A phenylalanine at the end of a helix, with a positively charged arginine right beside it, marked this binding site on anhydro-N-acetylmuramic acid kinase from Actinomycetes. A 77-residue minibinder faced the site with its first two helices. Structures and effects on binding were all predicted by computer, and none was measured.

Target sequence, possibly a single domain of the enzyme: MTEHEADAETVSTPRLSLRRPVHDDVGAMLAVHRDPRTCAHNPSDRLRTEAEAERLFHRWDDQWERFGIGYLVLREHDSATVLGFCGVKSLLLKDRAVLNLFYRLAPSVWGRGLASEAARAVVIWARLRVPGPPIIARVRPANTASQHVARRAGLRRAAHLDGPGPDGLDWLYATDWPD

Starting binder: SDEEEKVVIKLTKKLIKSIAKTIKKFKGSEEDEIDRKLLIQMVKMIQFRLKNFPQTEEVKEYMKLLEKLLSKLENMQ

Predicted starting complex, target first:
């Protein structure tokens, strides 16, 4: 096994190179999150200013610093163009430590299976880095594309864990959940 | 598998360093309390996983370090 495959801060897929965000990514974070299409199902996630993107970057970076895992920047191989983001965040759900799967890609690359490819690779990577916690995804009921991504990443519907989110009811998908 | 075990052990070393650094930065805020609870569960899960590995000198060392971190986290209340 190569060092790259086991690297704590990078992930490689057939078409994608994923890496830990750096401050220079703030512009790309703003560009992706200000587009109303990317946040159509989660309008509370929309960013409007560089200052807001700066604060989001610091929250993402703090997650990495505190827990040793976080969100990654997606690019195609040999490209500097940021296509979006995918990763996990540590949190408590019903007093249980979980890893929350997140994926958001620029609309220009939708329909190519890239979100599913990234999410599946991230799930595998996260299990190796932080063994034990279930991996979850919270998806709005109307967001069928995001639900498809969660299923392709290996998560299953866990309706008993559904609950309110910032933009309304979230349906929950999870790896194996005890109970 | 042997390959999965090797990867887990290597990543555990990096995670121990990250957790130790995080504990040193705690200032007792409410956010730190949430993170403390998360880290306690994460450390316990890693310990559980490592107990099922061959108990080499390296694994034994990491188990001792994790127990020290867990003690610090649990005593910070």
């Amino acid at each position: 096994m190569t060092e790259h495959e086991a690297d704590a801060e990078t992930v490689s897929t057939p078409r994608l190179s994923l890496r830990r965000p750096v401050h220079d990514d703030v512009g790309a974070m703003l560009a992706v999150h200000r587009d109303p299409r990317t946040c159509a199902h989660n309008p509370s996630d929309r960013l409007r200013t560089e200052a807001e993107a700066e604060r989001l970057f610091h929250r993402w970076d703090d997650q990495w610093e505190r827990f040793g895992i976080g969100y990654l920047v997606l690019r195609e191989h040999d490209s500097a163009t940021v296509l979006g983001f995918c990763g996990v965040k540590s949190l408590l759900l019903k007093d249980r430590a979980v890893l929350n799967l997140f994926y958001r890609l620029a609309p220009s690359v939708w329909g190519r299976g890239l979100a599913s490819e990234a999410a599946r690779a991230v799930v595998i990577w996260a299990r190796l880095r932080v063994p034990g916690p279930p991996i979850i995804a919270r998806v709005r009921p109307a967001n069928t594309a995001s639900q498809h991504v969660a299923r392709r990443a290996g998560l299953r519907r866990a309706a008993h864990l559904d609950g309110p989110g910032p933009d309304g009811l979230d349906w929950l998908y999870a790896t194996d959940w005890p109970d | 598998s042997d390959e999965e075990e090797k990867v887990v052990i290597k990543l555990t070393k990096k995670l121990i360093k990250s957790i130790a650094k995080t504990i040193k930065k705690f200032k007792g805020s409410e956010e730190d309390e949430i993170d403390r609870k998360l880290l306690i569960q994460m450390v316990k899960m890693i310990q559980f996983r490592l107990k099922n590995f061959p108990q080499t000198e390296e694994v034994k060392e990491y188990m001792k370090l994790l127990e020290k971190l867990l003690s610090k986290l649990e005593n910070m209340q």

The first variant carried E3A, replacing a glutamate in the binder's first helix that had no lasting contact with the target. The mutation was computed to be neutral, and the starting design stayed. Alanine found no steady partner either, which probably explains why the swap mattered little, although a salt bridge between binder K25 and target E65 disappeared.

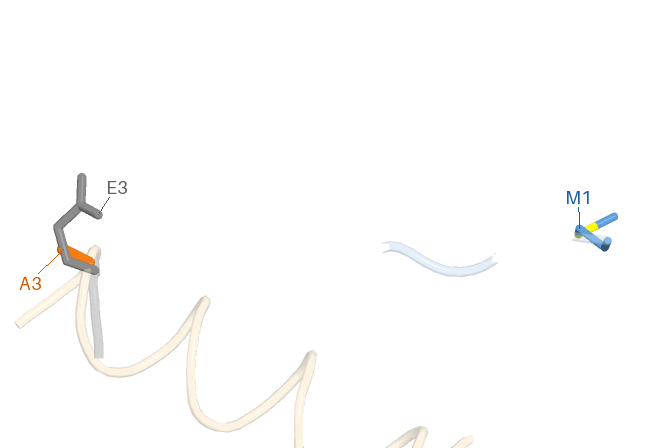
E3A near target M1, with the old side chain in gray, the new one in orange and the target in blue. Each close-up shows one of several predicted models, with close polar atoms joined by dashes; the discussion ignores those that don't recur across predictions.

In the second helix, I34K replaced an isoleucine that also lacked a steady target contact. It was computed to be favorable and was carried forward. The lysine only grazed target L92, while binder S18 lost a hydrogen bond to the backbone of target G68. These contacts do not explain the gain.

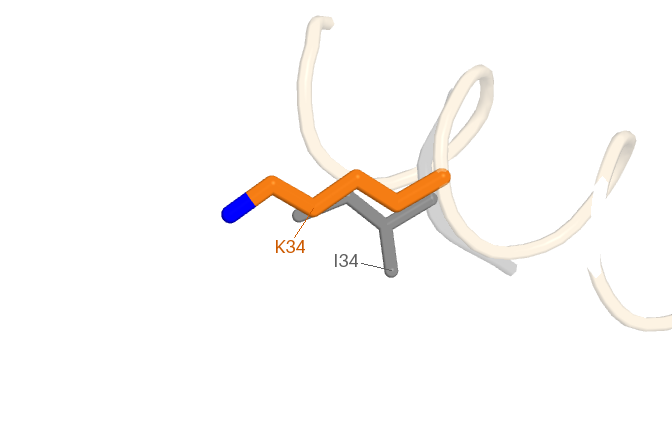
I34K, with no target residue near enough to be drawn.

The next variant combined L15A and K34R. Binder L15, in the first helix, had rested against target R129 and V130, and K34 had brushed target L92. The pair was computed to be unfavorable and was dropped. No reliable binding pose emerged, so there were no new contacts to read. Shrinking the leucine may have removed useful packing, but neither mutation was tried alone.

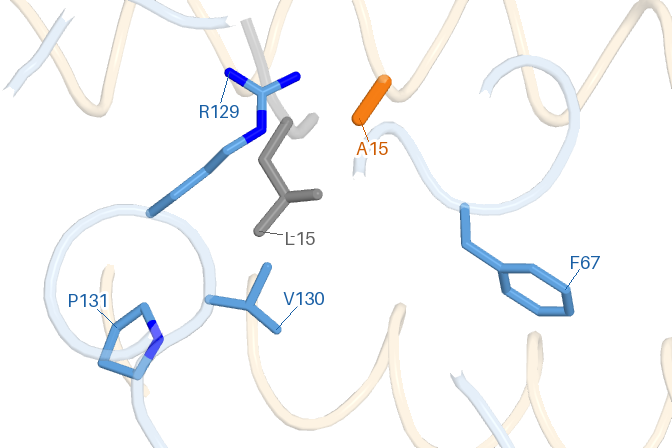
L15A beside target F67, R129, V130 and P131.

L38I changed a second-helix leucine nestled among target F67, S90, L91, L92 and A97. This was computed to be strongly favorable, and the variant became the best design so far. Isoleucine kept all those partners except A97, and F26, in a binder loop, now lay against target R66. The two side chains are the same size, but isoleucine branches closer to the backbone, a shape that may have seated the helix better on this largely hydrophobic patch.

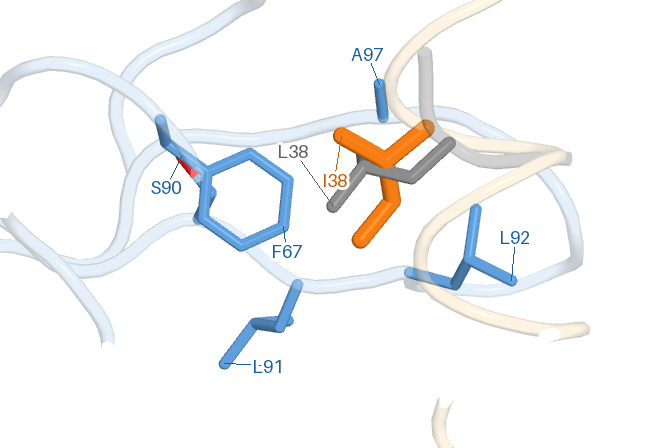
L38I among target F67, S90, L91, L92 and A97.

Next door, K37F replaced a lysine that leaned on target L92. The variant was computed to be strongly unfavorable and was discarded. The ring touched target L92 and D95, and binder E4 gained packing against target L128, but binder F26 parted from target R66. A rigid, nonpolar ring probably suited a spot beside an aspartate less well than a flexible, positive lysine did.

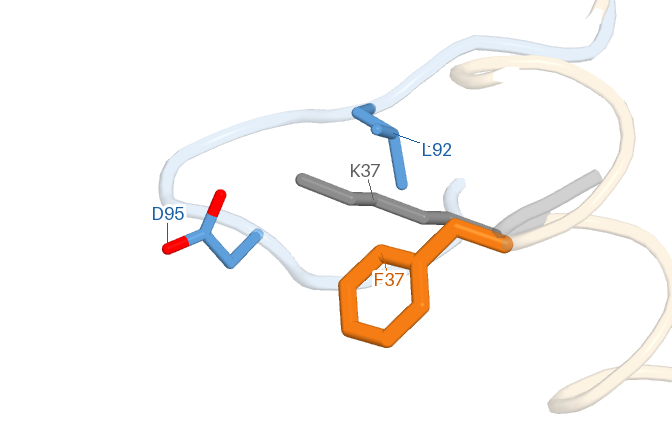
K37F beside target L92 and D95.

Farther along the second helix, M45H altered a methionine lying across the target loop of P131, G132 and P133. Its computed effect was neutral, so methionine stayed. Histidine held on to P131 and G132 but not P133. Elsewhere, binder L15 gained contact with target V130 and binder F26 lost target R66. The small ring apparently covered enough of the loop to stand in.

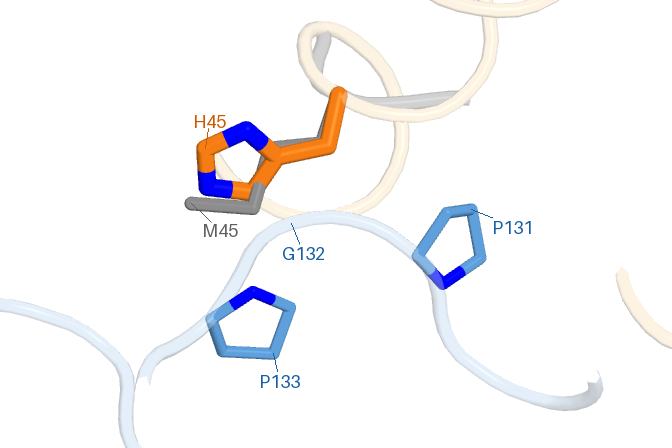
M45H at target P131, G132 and P133.

Back in the first helix, L11I replaced a leucine in contact with target A8, L128 and R129. It was computed to make little difference and was not kept. Isoleucine retained L128 and R129 but gave up A8, while binder S18 gained a hydrogen bond to the backbone of target R66. This position seemed to accept either hydrophobic shape.

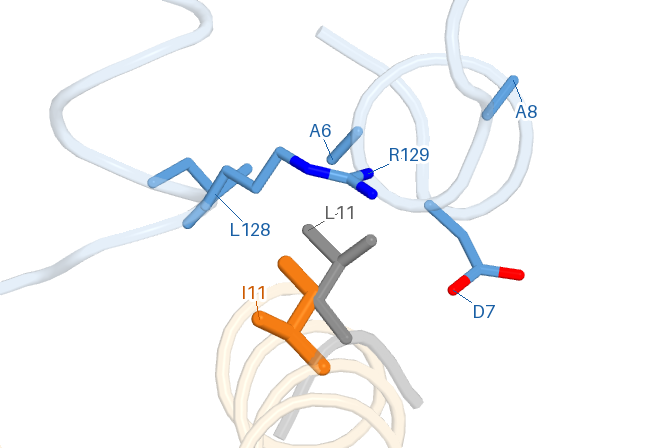
L11I with target A6, D7, A8, L128 and R129.

E4D shortened a first-helix glutamate that only just reached target L128. The computed outcome was neutral, leaving the best design so far unchanged. Aspartate settled against L128 as binder L11 lost that contact. Binder K14 formed a salt bridge with target E9 but also approached the like-charged target R129, so gains and losses may have canceled.

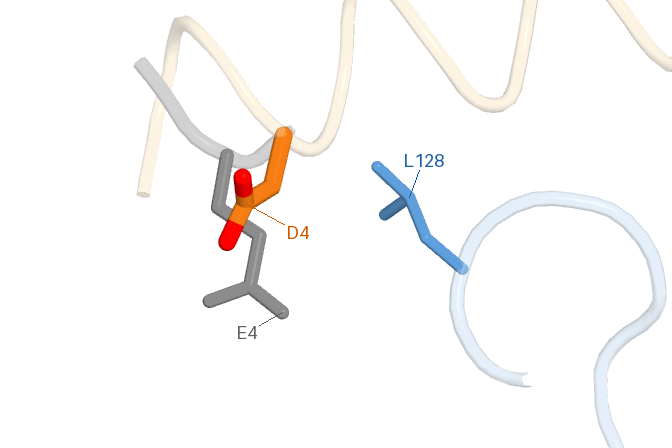
E4D next to target L128.

Q41R replaced a second-helix glutamine that hydrogen-bonded to the backbone of target D95 and A97 and lay against R96 and A97. The mutation was computed to be favorable and was adopted. Arginine kept the hydrogen bond to D95, added a salt bridge to it, and touched target L92 and A97. Pairing with the negative charge plausibly helped. The first helix also gained contacts, from binder E4, V8 and L11 to target L128, P131 and R129 respectively, though binder K37 let go of L92.

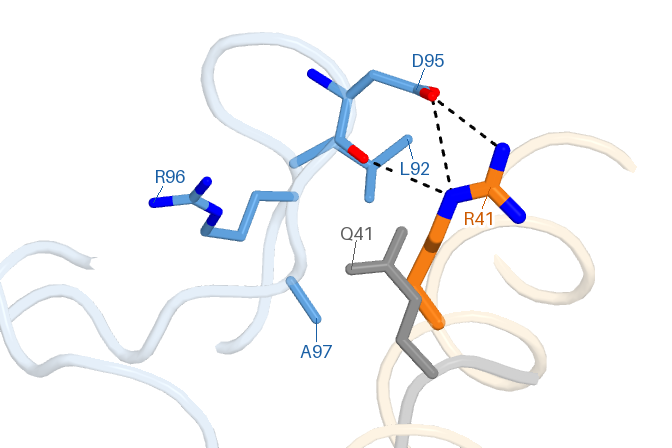
Q41R with target L92, D95, R96 and A97.

M45Y returned to the binder methionine, which by now touched target R96, A97, G132 and P133. Tyrosine was computed to be strongly unfavorable, and methionine remained. The binder could not be placed on the target with confidence. Histidine had been tolerated, albeit before Q41R, so the trouble may have been tyrosine's greater bulk more than the presence of a ring.

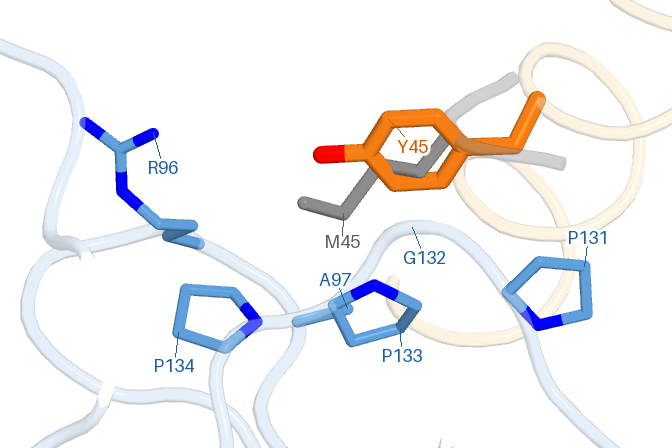
M45Y near target R96, A97 and P131 through P134.

Another variant paired T12V with D32Q. In the first helix, T12 had skimmed target P131, and in the second, D32 had formed a salt bridge with target R66. Together the mutations were computed to be strongly unfavorable, and neither was kept. Valine made fuller contact with P131, but glutamine had no steady partner. Binder F26 and R41 also lost their packing against target R66 and L92, respectively. The missing salt bridge was a likely cause, though this variant could not separate the two mutations.

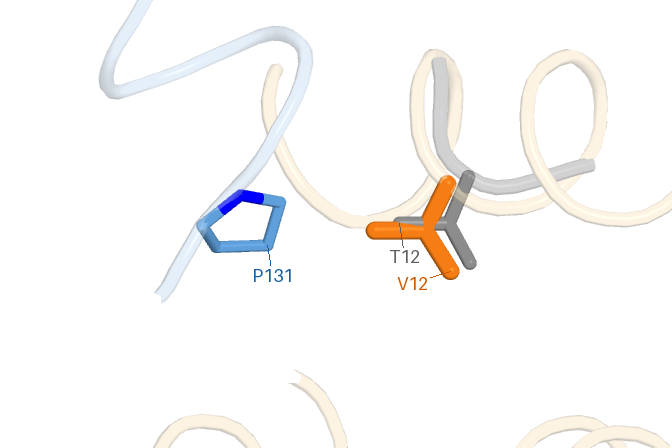
T12V beside target P131.

D32T then changed only the aspartate that paired with target R66. The result was computed to be strongly unfavorable, so aspartate stayed. Threonine made no lasting target contact, and binder F26 again left R66, although binder L11 picked up target D7. Both uncharged replacements broke the salt bridge, which suggests that the negative charge here anchored the arginine, perhaps also holding it in place for F26.

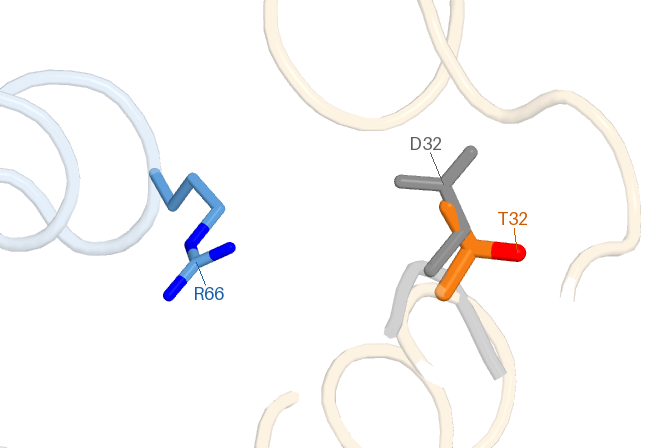
D32T near target R66.

One position earlier, E31K reversed the charge of a glutamate in only glancing contact with target R66. It was computed to be favorable and joined the best design so far. The lysine formed a salt bridge with target D62. It also sat close to the positive R66, but the new attraction presumably outweighed that repulsion.

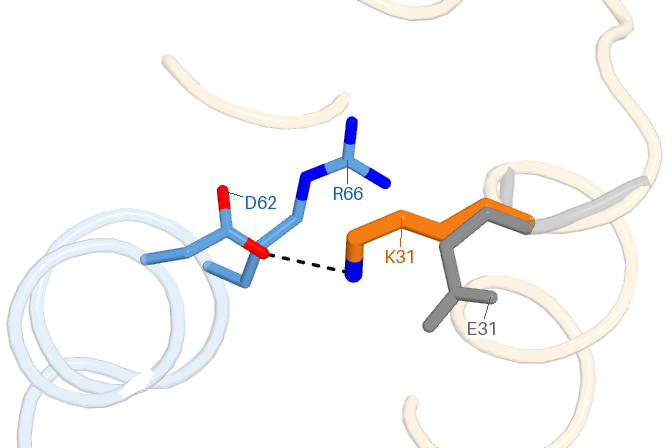
E31K with target D62 and R66.

M42F replaced a second-helix methionine that rested on target V130. The mutation was computed to be unfavorable and was set aside. Phenylalanine reached target F67, S90, V130 and P133, and binder S18 and K37 regained contacts with target E65 and L92, respectively. However, binder V7 and V8 came away from target L128, and V8 from P131 as well. Making room for the ring may have cost the first helix some of its fit.

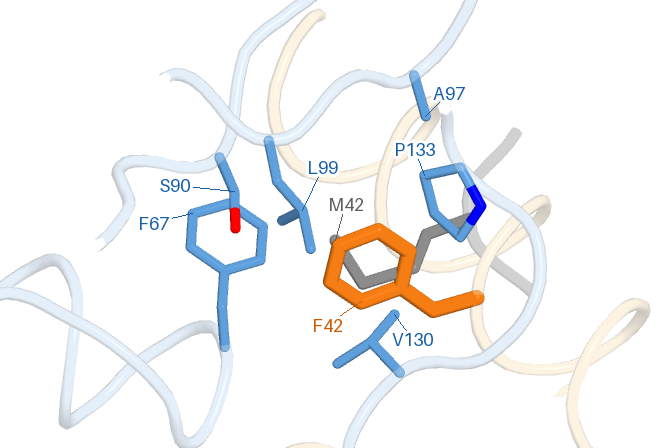
M42F among target F67, S90, A97, L99, V130 and P133.

S18T and M42F were then tried together. Binder S18, in the first helix, had lightly touched target W64, E65 and G68, while M42 lay against target V130. The combination was computed to be favorable, and both were kept. Threonine pressed against target F67 and G68, and phenylalanine met F67, V130 and P133, now with L99 in place of S90. Binder K34 and K37 gained packing against target L92, and I38 against A97, although V7 and V8 lost the same contacts as before, so those losses alone cannot explain the earlier result. Adding S18T reversed the outcome of M42F, perhaps by letting the two residues enclose F67 together. Whether it would help alone was not tested.

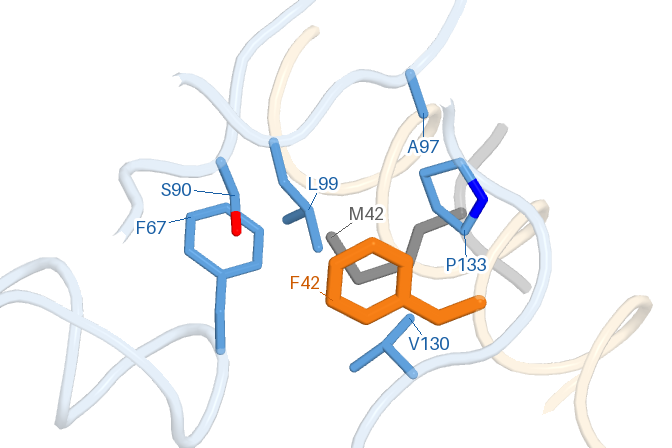
M42F in the variant with S18T, among target F67, S90, A97, L99, V130 and P133.

That variant was the best overall. With S18T, E31K, I34K, L38I, Q41R and M42F, it was computed to be far more favorable than the start, and its interface was predicted with confidence.

Final binder: SDEEEKVVIKLTKKLIKTIAKTIKKFKGSEKDEKDRKILIRFVKMIQFRLKNFPQTEEVKEYMKLLEKLLSKLENMQ

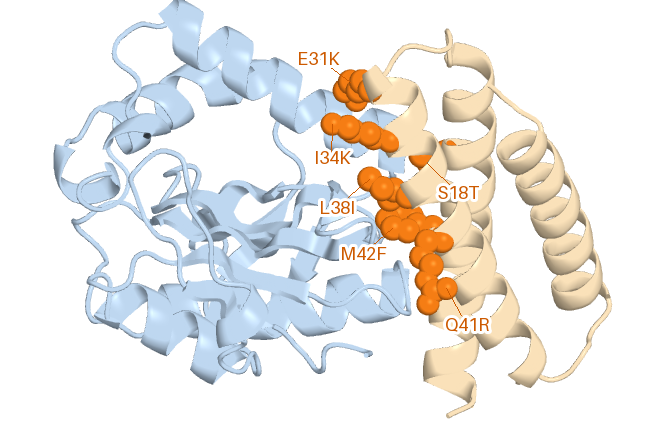
The final complex, with the target in pale blue, the binder in pale orange and the mutated side chains as orange spheres.

Against this target, the predictions favored a closely fitted hydrophobic center around target F67: isoleucine at binder position 38, the original leucine at 39, and phenylalanine at 42 when accompanied by threonine at 18. Beside it they favored matched charges, with aspartates at binder positions 32 and 35 facing target R66 and lysine at 31 facing target D62. Long, positive side chains suited binder positions 34, 37 and 41 near target L92 and A97, although the salt bridge from R41 to target D95 was absent from the final model. Binder position 11 accepted leucine or isoleucine, and 45 methionine or histidine. The changes to avoid were removing the negative charge at 32, placing phenylalanine at 37 or tyrosine at 45, introducing M42F alone, and combining L15A with K34R.